# Recognition of a UPF0235 protein by a nanobody

The target was BHW56_01470, a UPF0235 protein from Alphaproteobacteria. The chain used may represent one domain of it.

Target sequence: MFYDTVAEGYVLRIRVTPNASKCGVSGTFSDSIGAVFLKISLISVPEKGKANQELIKYLAKTLHENKGSFSLLSGETDRCKKIFLQTAHSPETEEKLRQMEKMS

The binder was a nanobody (VHH) of 120 residues, numbered here sequentially, as is the target.

Starting binder sequence: QVQLVESGGGLVQAGGSLRLSCAASGSGISVGVMGWYRQAPGKQREVVATSNTNGNTNYADSVKGRFTISRDNDKNTVDLQMNNLKPEDTADYYCRAFIDIPGRRAPWYWGQGTQVTVSS

A model of the two together, with the target as the first chain:
């Protein structure tokens, strides 16, 4: 799974592809140690901050969460990013996360 | 080893100002949300202000317009500028941070606290 449940929220592993023709989930990626990332294509150019802002906007809309609930933990300039979503645990949010993993 | 170290507390007259500072230290850490919480005697600990890595901030209603949170992502520090202090701001103030450490499952950390006393 591309997410882990932690106290007060979820940690998401995302791999971004900038300069895409459309924004959205484009599959999954596993790294060399077996960590699973959700692949997300972004329209923005790979300039600092633009892709990260588009990513958070997309996640907030898709998960029905406020943009302010998301924090970039690592990967400011990398394609592979960790993001903390600070929200109450709920079966509804976890179902949305699982459905994202099946989108392609 | 991970530490949150607070500083800047003390005794101040009403209407005065204090600046609290908190530094997160440790090897190989990624620091997410940082914030300030406070606990007055006999009360539950409450959020005062938070700052995420994206520049988003939140404040308790009781401190809006008087307190300003700021962070330095390079130094992993968060400061709280407290202006126009009131006796009701008297409390122990605690730094709290989300710290991602590979292999750790409890990502939330607290500082030791710093006392703020506002005299009338």
């Amino acid at each position: 799974m591309f997410y882990d449940t932690v106290a007060e929220g979820y940690v998401l592993r995302i791999r971004v592809t900038p300069n895409a023709s459309k924004c959205g989930v484009s599959g999954t990626f596993s790294d060399s140690i077996g960590a699973v990332f959700l692949k997300i294509s972004l329209i923005s150019v790979p300039e600092k901050g633009k892709a990260n802002q588009e990513l958070i906007k997309y996640l907030a809309k898709t998960l029905h969460e406020n943009k302010g609930s998301f924090s970039l933990l690592s990967g400011e300039t990398d394609r592979c990013k960790k993001i903390f979503l600070q929200t109450a645990h709920s079966p509804e949010t976890e179902e949305k996360l699982r459905q994202m993993e099946k989108m392609s | 080893q991970v530490q949150l170290v607070e500083s800047g507390g003390g005794l101040v007259q009403a209407g005065g100002s204090l600046r609290l500072s908190c530094a997160a230290s440790g090897s190989g850490i990624s620091v997410g949300v940082m914030g300030w919480y406070r606990q007055a005697p006999g009360k539950q600990r409450e959020v005062v202000a938070t700052s995420n890595t994206n520049g988003n901030t939140n404040y308790a209603d009781s401190v809006k317009g008087r307190f300003t949170i700021s962070r330095d992502n390079d130094k992993n520090t968060v400061d709280l500028q407290m202006n126009n202090l009131k006796p009701e701001d008297t409390a122990d103030y605690y730094c709290r941070a989300f710290i991602d450490i590979p292999g750790r499952r409890a990502p939330w950390y607290w500082g030791q606290g710093t006392q703020v006393t506002v005299s009338s």

The site lay mostly on the target's strands, which contributed D4, V11, F70 to S74, K82 and F84. Loop residues, including V6, A7 and E8, and the helical G68 completed it. It offered a mixture of hydrophobic side chains, charged groups and accessible backbone.

In the starting complex, the binder's CDR2 hydrogen-bonded to the target backbone through N52, T53 and N54, while V33 of CDR1 rested against the target's F84. CDR3 supplied the charged residues R96 and D100 and the nonpolar F98, P107 and W108.

Nothing was measured in the laboratory: every structure and outcome here was computed. Each variant was built from, and compared with, the best design so far, called the reference.

## 1. N to Q at position 52

Changing N to Q at position 52, in CDR2, was a predicted loss for binding. The asparagine had hydrogen-bonded to the backbone of the target's G68, whereas the variant could not be placed on the target with confidence. Glutamine carries the same amide one methylene further out, which may have been too long a reach so near the target backbone. The starting design remained the reference.

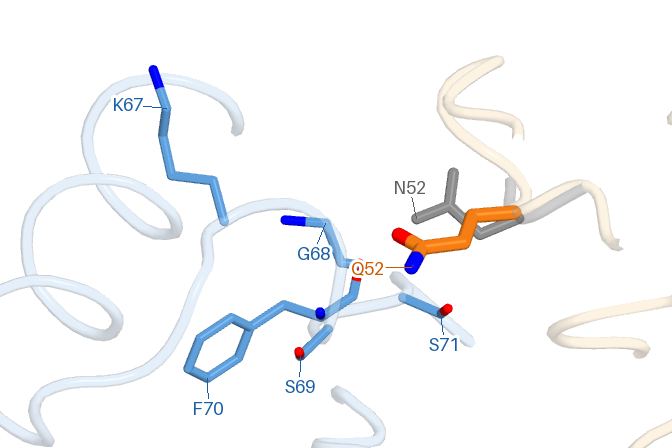
N to Q at position 52, overlaid on the reference pose near the target's G68 and S71, with the old side chain gray, the new one orange and target residues blue. Throughout, dashed lines are the polar contacts of just the one model drawn; some don't hold up in repeat predictions, and the text doesn't count them.

## 2. R to E at position 96

With R changed to E at position 96, in CDR3, the target was predicted to be engaged far worse than by the reference. The arginine had formed a salt bridge with the target's E8, and no reliable arrangement of the complex emerged without it. The edit removed a positive partner for E8 and probably added repulsion between carboxylates. Arginine was retained.

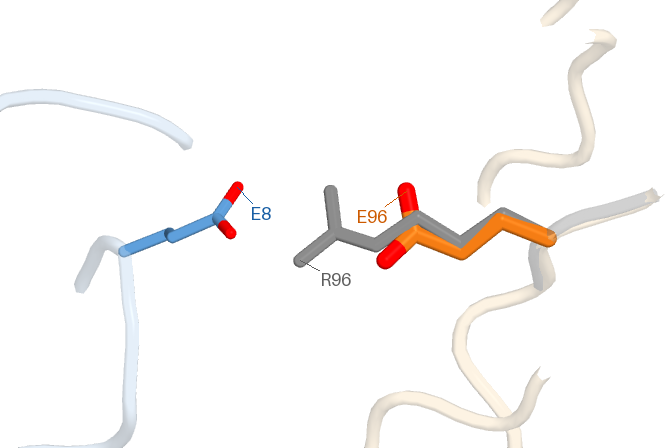
R to E at position 96, overlaid on the reference pose beside the target's E8.

## 3. R to Y at position 96

The modelled interaction of the variant with R changed to Y at position 96 lost much strength against the reference. Again the binding geometry was uncertain. Tyrosine can donate a hydrogen bond, but it has no positive charge to pair with the target's E8. Since a neutral replacement also fared badly, losing the salt bridge seemed damaging even without repulsion. The edit was discarded.

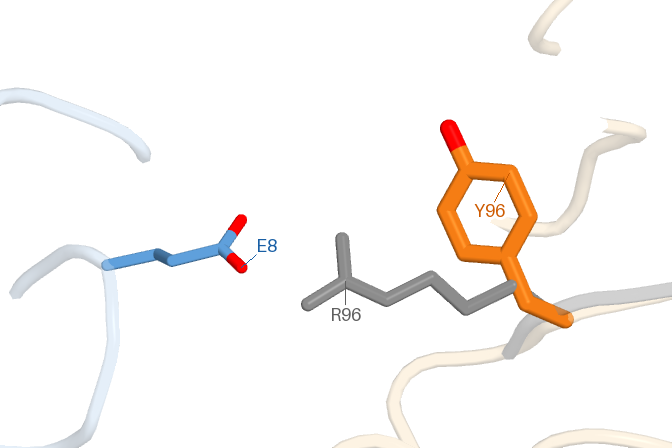
R to Y at position 96, superimposed on the reference pose with the target's E8.

## 4. S to I at position 30

Given S to I at position 30, in CDR1, predicted binding rose. The serine had only grazed the target's L73 and S74, while the isoleucine settled against L73. A larger, nonpolar side chain plausibly covered leucine surface that serine had left exposed. This variant became the reference.

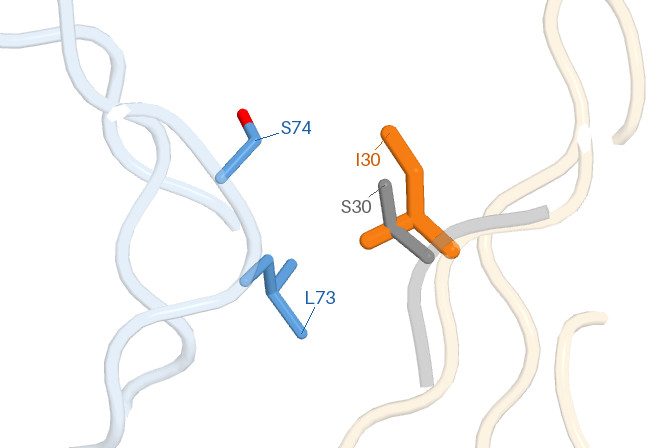
S to I at position 30, with the target's L73 and S74.

## 5. D to E at position 100

The variant with D changed to E at position 100, in CDR3, was expected to lose much of its affinity. The aspartate had made a salt bridge with the target's K82, and the glutamate variant had no dependable placement. Because the charge was conserved, the likely difficulty was geometric: an extra methylene shifts the carboxylate and takes up more room. Aspartate stayed.

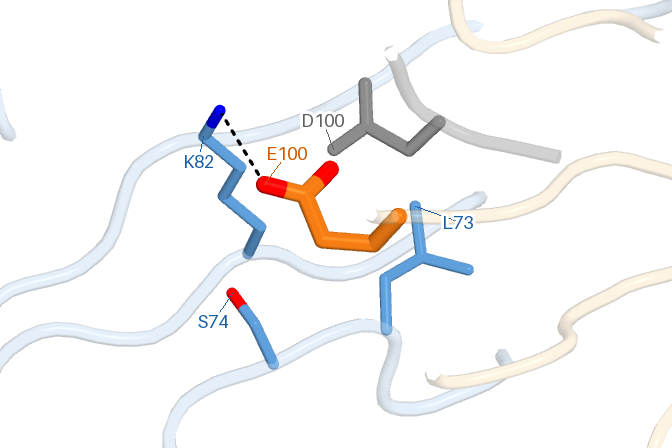
D to E at position 100, with the target's L73, S74 and K82.

## 6. P to G at position 107

The next edit was P to G at position 107, in CDR3, and it was predicted to help binding. The proline had leaned on the target's V6, whereas glycine made no lasting contact. Elsewhere, the binder's F98 gained contact with the target's V11, and its N54 lost a hydrogen bond to the backbone of the target's L72. Exchanging a rigid ring for a flexible residue may have let the loop seat itself better. The edit was carried forward alongside I30.

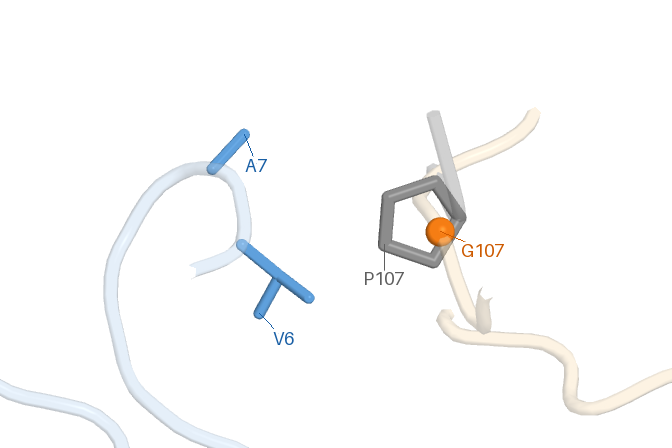
P to G at position 107, with the target's V6 and A7.

## 7. N to P at position 56

Changing N to P at position 56, in CDR2, was computed to be a loss for binding. The asparagine had merely brushed the target's G68, and the proline had no persistent contact. So faint a contact hardly explained the result. Proline restricts the backbone and lacks an amide hydrogen, so it may have disturbed the loop that presented the binder's residues 52 to 54. The reference was unchanged.

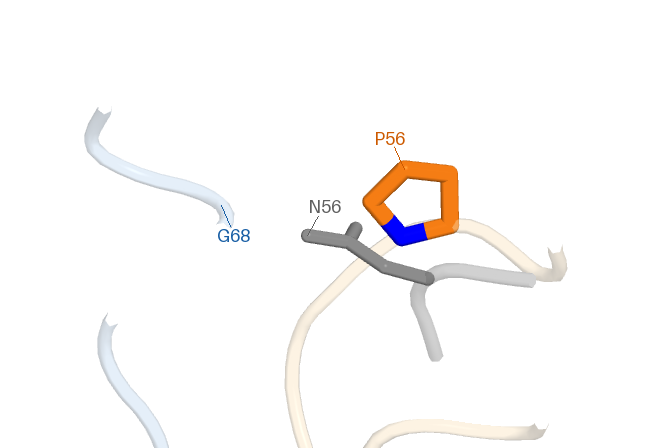
N to P at position 56, with the target's G68.

## 8. F to K at position 98

With F changed to K at position 98, in CDR3, modelled engagement of the target was far worse than for the reference. The phenylalanine had nestled among the target's V6, V11, L73 and F84, and the lysine variant found no convincing position. Burying a charge in such a hydrophobic patch would cost hydration with little in return. Lysine was not adopted.

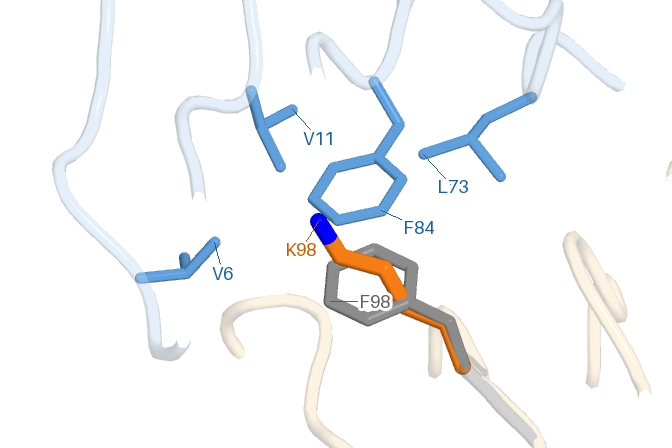
F to K at position 98, overlaid on the reference pose among the target's V6, V11, L73 and F84.

## 9. F to L at position 98

The predicted interaction of the variant with F changed to L at position 98 gained strength over the reference. Leucine kept the contacts with the target's L73 and F84 but gave up those with V6 and V11.

Neighboring residues adjusted. The binder's D100 came to lie against the target's L73 and hydrogen-bonded to S74. The binder's I30 shifted from L73 to S74, and its W108 lost contact with the target's E8 and Q86. A smaller side chain that was still hydrophobic may have allowed a closer fit around D100. This variant became the reference.

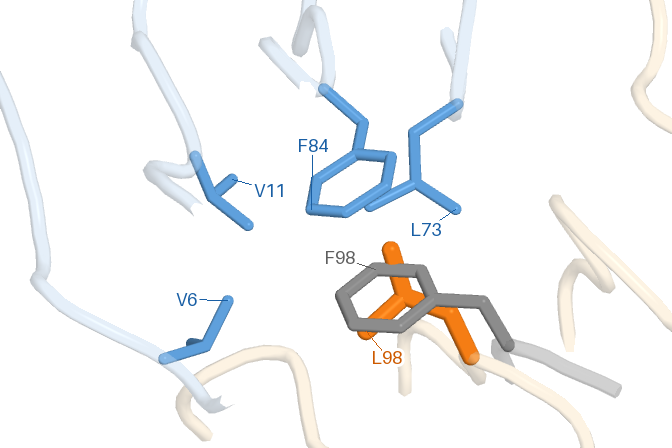
F to L at position 98, with the target's V6, V11, L73 and F84.

## 10. N to D at position 52

Given N to D at position 52, computed binding stayed about level. In the current reference the asparagine rested against the target's S71, and aspartate did the same. The two residues are nearly identical in shape. Together with the earlier glutamine result, this suggested that length mattered more here than charge. Asparagine was kept.

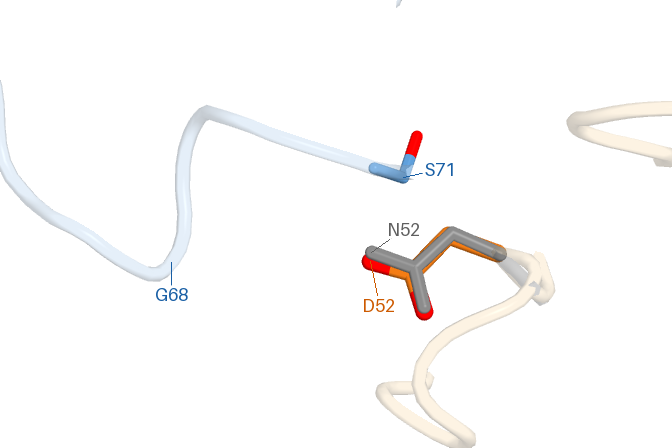
N to D at position 52, with the target's G68 and S71.

## 11. V to I at position 31

The variant with V changed to I at position 31, in CDR1, was expected to keep roughly the affinity of the reference. Both side chains made only glancing contact with the target's L73. The added methylene apparently found no further surface to cover, and valine remained.

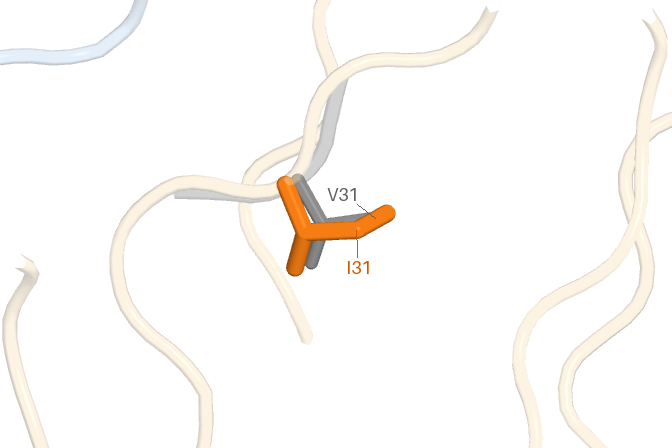
V to I at position 31, with no target residue close enough to be drawn.

## 12. D to Q at position 100

The edit of D to Q at position 100 was predicted to hurt binding severely. By this stage the aspartate lay against the target's L73 and K82, hydrogen-bonded to S74 and formed the salt bridge with K82. The glutamine variant could not be positioned reliably. Glutamine lacks the charge and, like glutamate, is longer, so both results pointed to a need for a short acidic side chain. The reference stood.

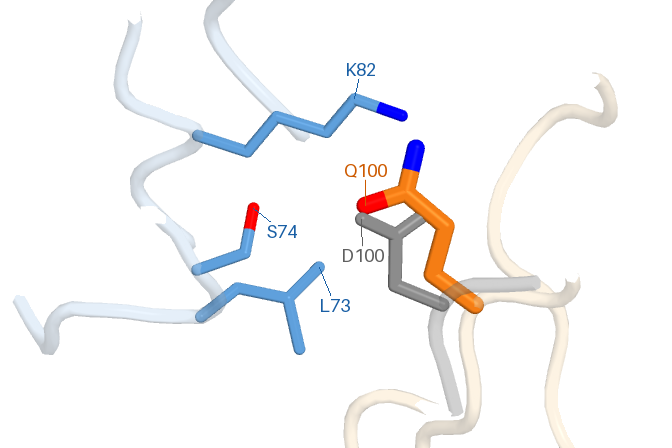
D to Q at position 100, overlaid on the reference pose with the target's L73, S74 and K82.

## 13. L to D at position 98

Changing L to D at position 98 was a large predicted loss for binding. The leucine had sat against the target's L73 and F84, and with aspartate the model settled on no trustworthy complex. Aspartate resembles leucine in outline but is strongly hydrated. Charges of both signs had now fared badly here, consistent with a need for nonpolar character. Leucine was retained.

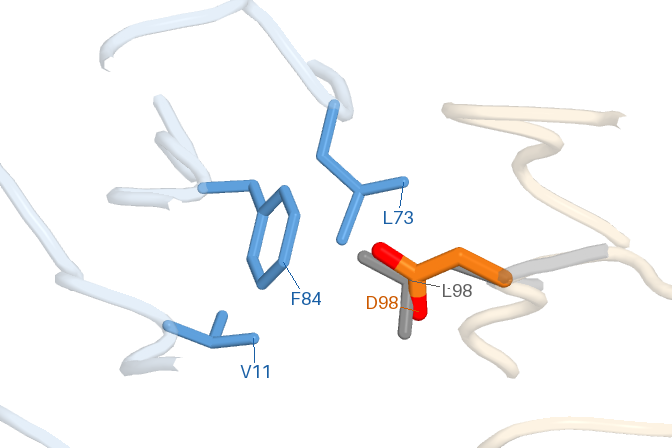
L to D at position 98, superimposed on the reference pose with the target's V11, L73 and F84.

## 14. M to A at position 34

With M changed to A at position 34, in CDR1, the target was predicted to be engaged better than by the reference. Neither residue made sustained contact with the target, so the contacts did not explain the gain. This position usually faces the nanobody's core, and a smaller residue may have altered how the loop sat. The edit was carried forward.

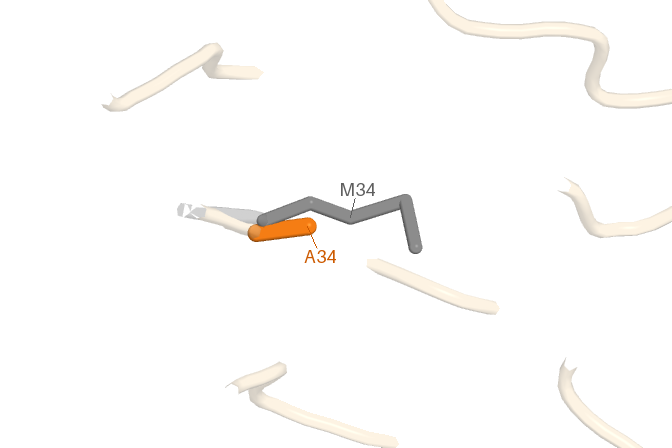
M to A at position 34, with no target residue near enough to be shown.

## 15. R to F at position 96

The computed interaction of the variant with R changed to F at position 96 lost a great deal of strength. The salt bridge with the target's E8 disappeared, and phenylalanine established no stable contact in its place. As with glutamate and tyrosine, the missing positive charge was the simplest explanation. Arginine stayed in the reference.

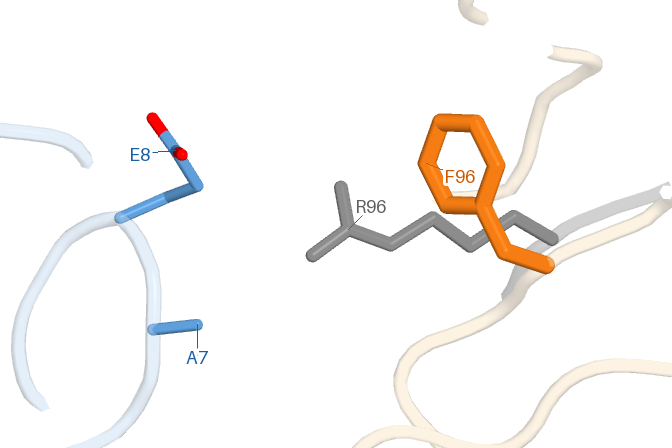
R to F at position 96, with the target's A7 and E8.

## 16. I to Y at position 30

Given I to Y at position 30, predicted binding rose. Both residues lay against the target's S74, so the gain involved no new partner. The broad ring may have covered that surface more fully, continuing the trend from serine to isoleucine. Tyrosine was adopted.

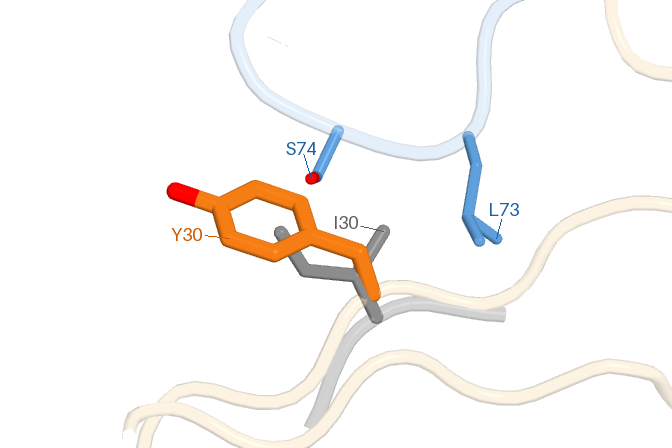
I to Y at position 30, with the target's L73 and S74.

## The resulting design

The best design overall combined S to Y at position 30, M to A at position 34, F to L at position 98 and P to G at position 107. Its predicted binding was far better than that of the starting nanobody, and its interface was modelled with confidence.

Final binder sequence: QVQLVESGGGLVQAGGSLRLSCAASGSGIYVGVAGWYRQAPGKQREVVATSNTNGNTNYADSVKGRFTISRDNDKNTVDLQMNNLKPEDTADYYCRALIDIPGRRAGWYWGQGTQVTVSS

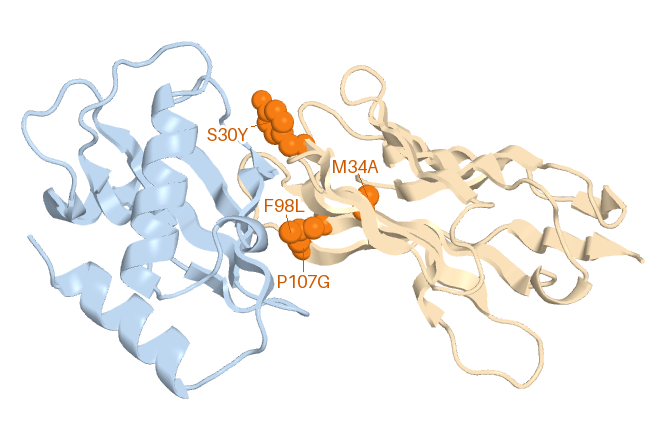
The whole final complex, with the target pale blue, the binder pale orange and the side chains that differ from the start as orange spheres.

## What the target wants from a binder

The predictions favored a hydrophobic contact flanked by well-matched charges, all presented by CDR3. Binder position 98 needed a nonpolar side chain against the target's L73 and F84, with leucine preferred to phenylalanine. Position 96 needed arginine, among the residues tried, to pair with the target's E8. Position 100 needed the short carboxylate of aspartate to meet K82 and S74.

Around these, the models favored a bulky residue at binder position 30, a short one at 52, alanine at 34 and glycine at 107. The benefits of the last two were probably indirect.

Other contacts supported the final complex but were not tested by edits. The binder's T53, N54 and W108 hydrogen-bonded to the target backbone at L72, F70 and A7, respectively, and its V33 and W108 lay against F84. The binder's R105 formed a salt bridge with the target's D4, its A106 touched V11, and the backbone of its R104 hydrogen-bonded to K82.

The predictions argued against placing a charge at binder position 98, removing the positive charge at 96, lengthening the side chain at 52 or 100, and introducing proline at 56.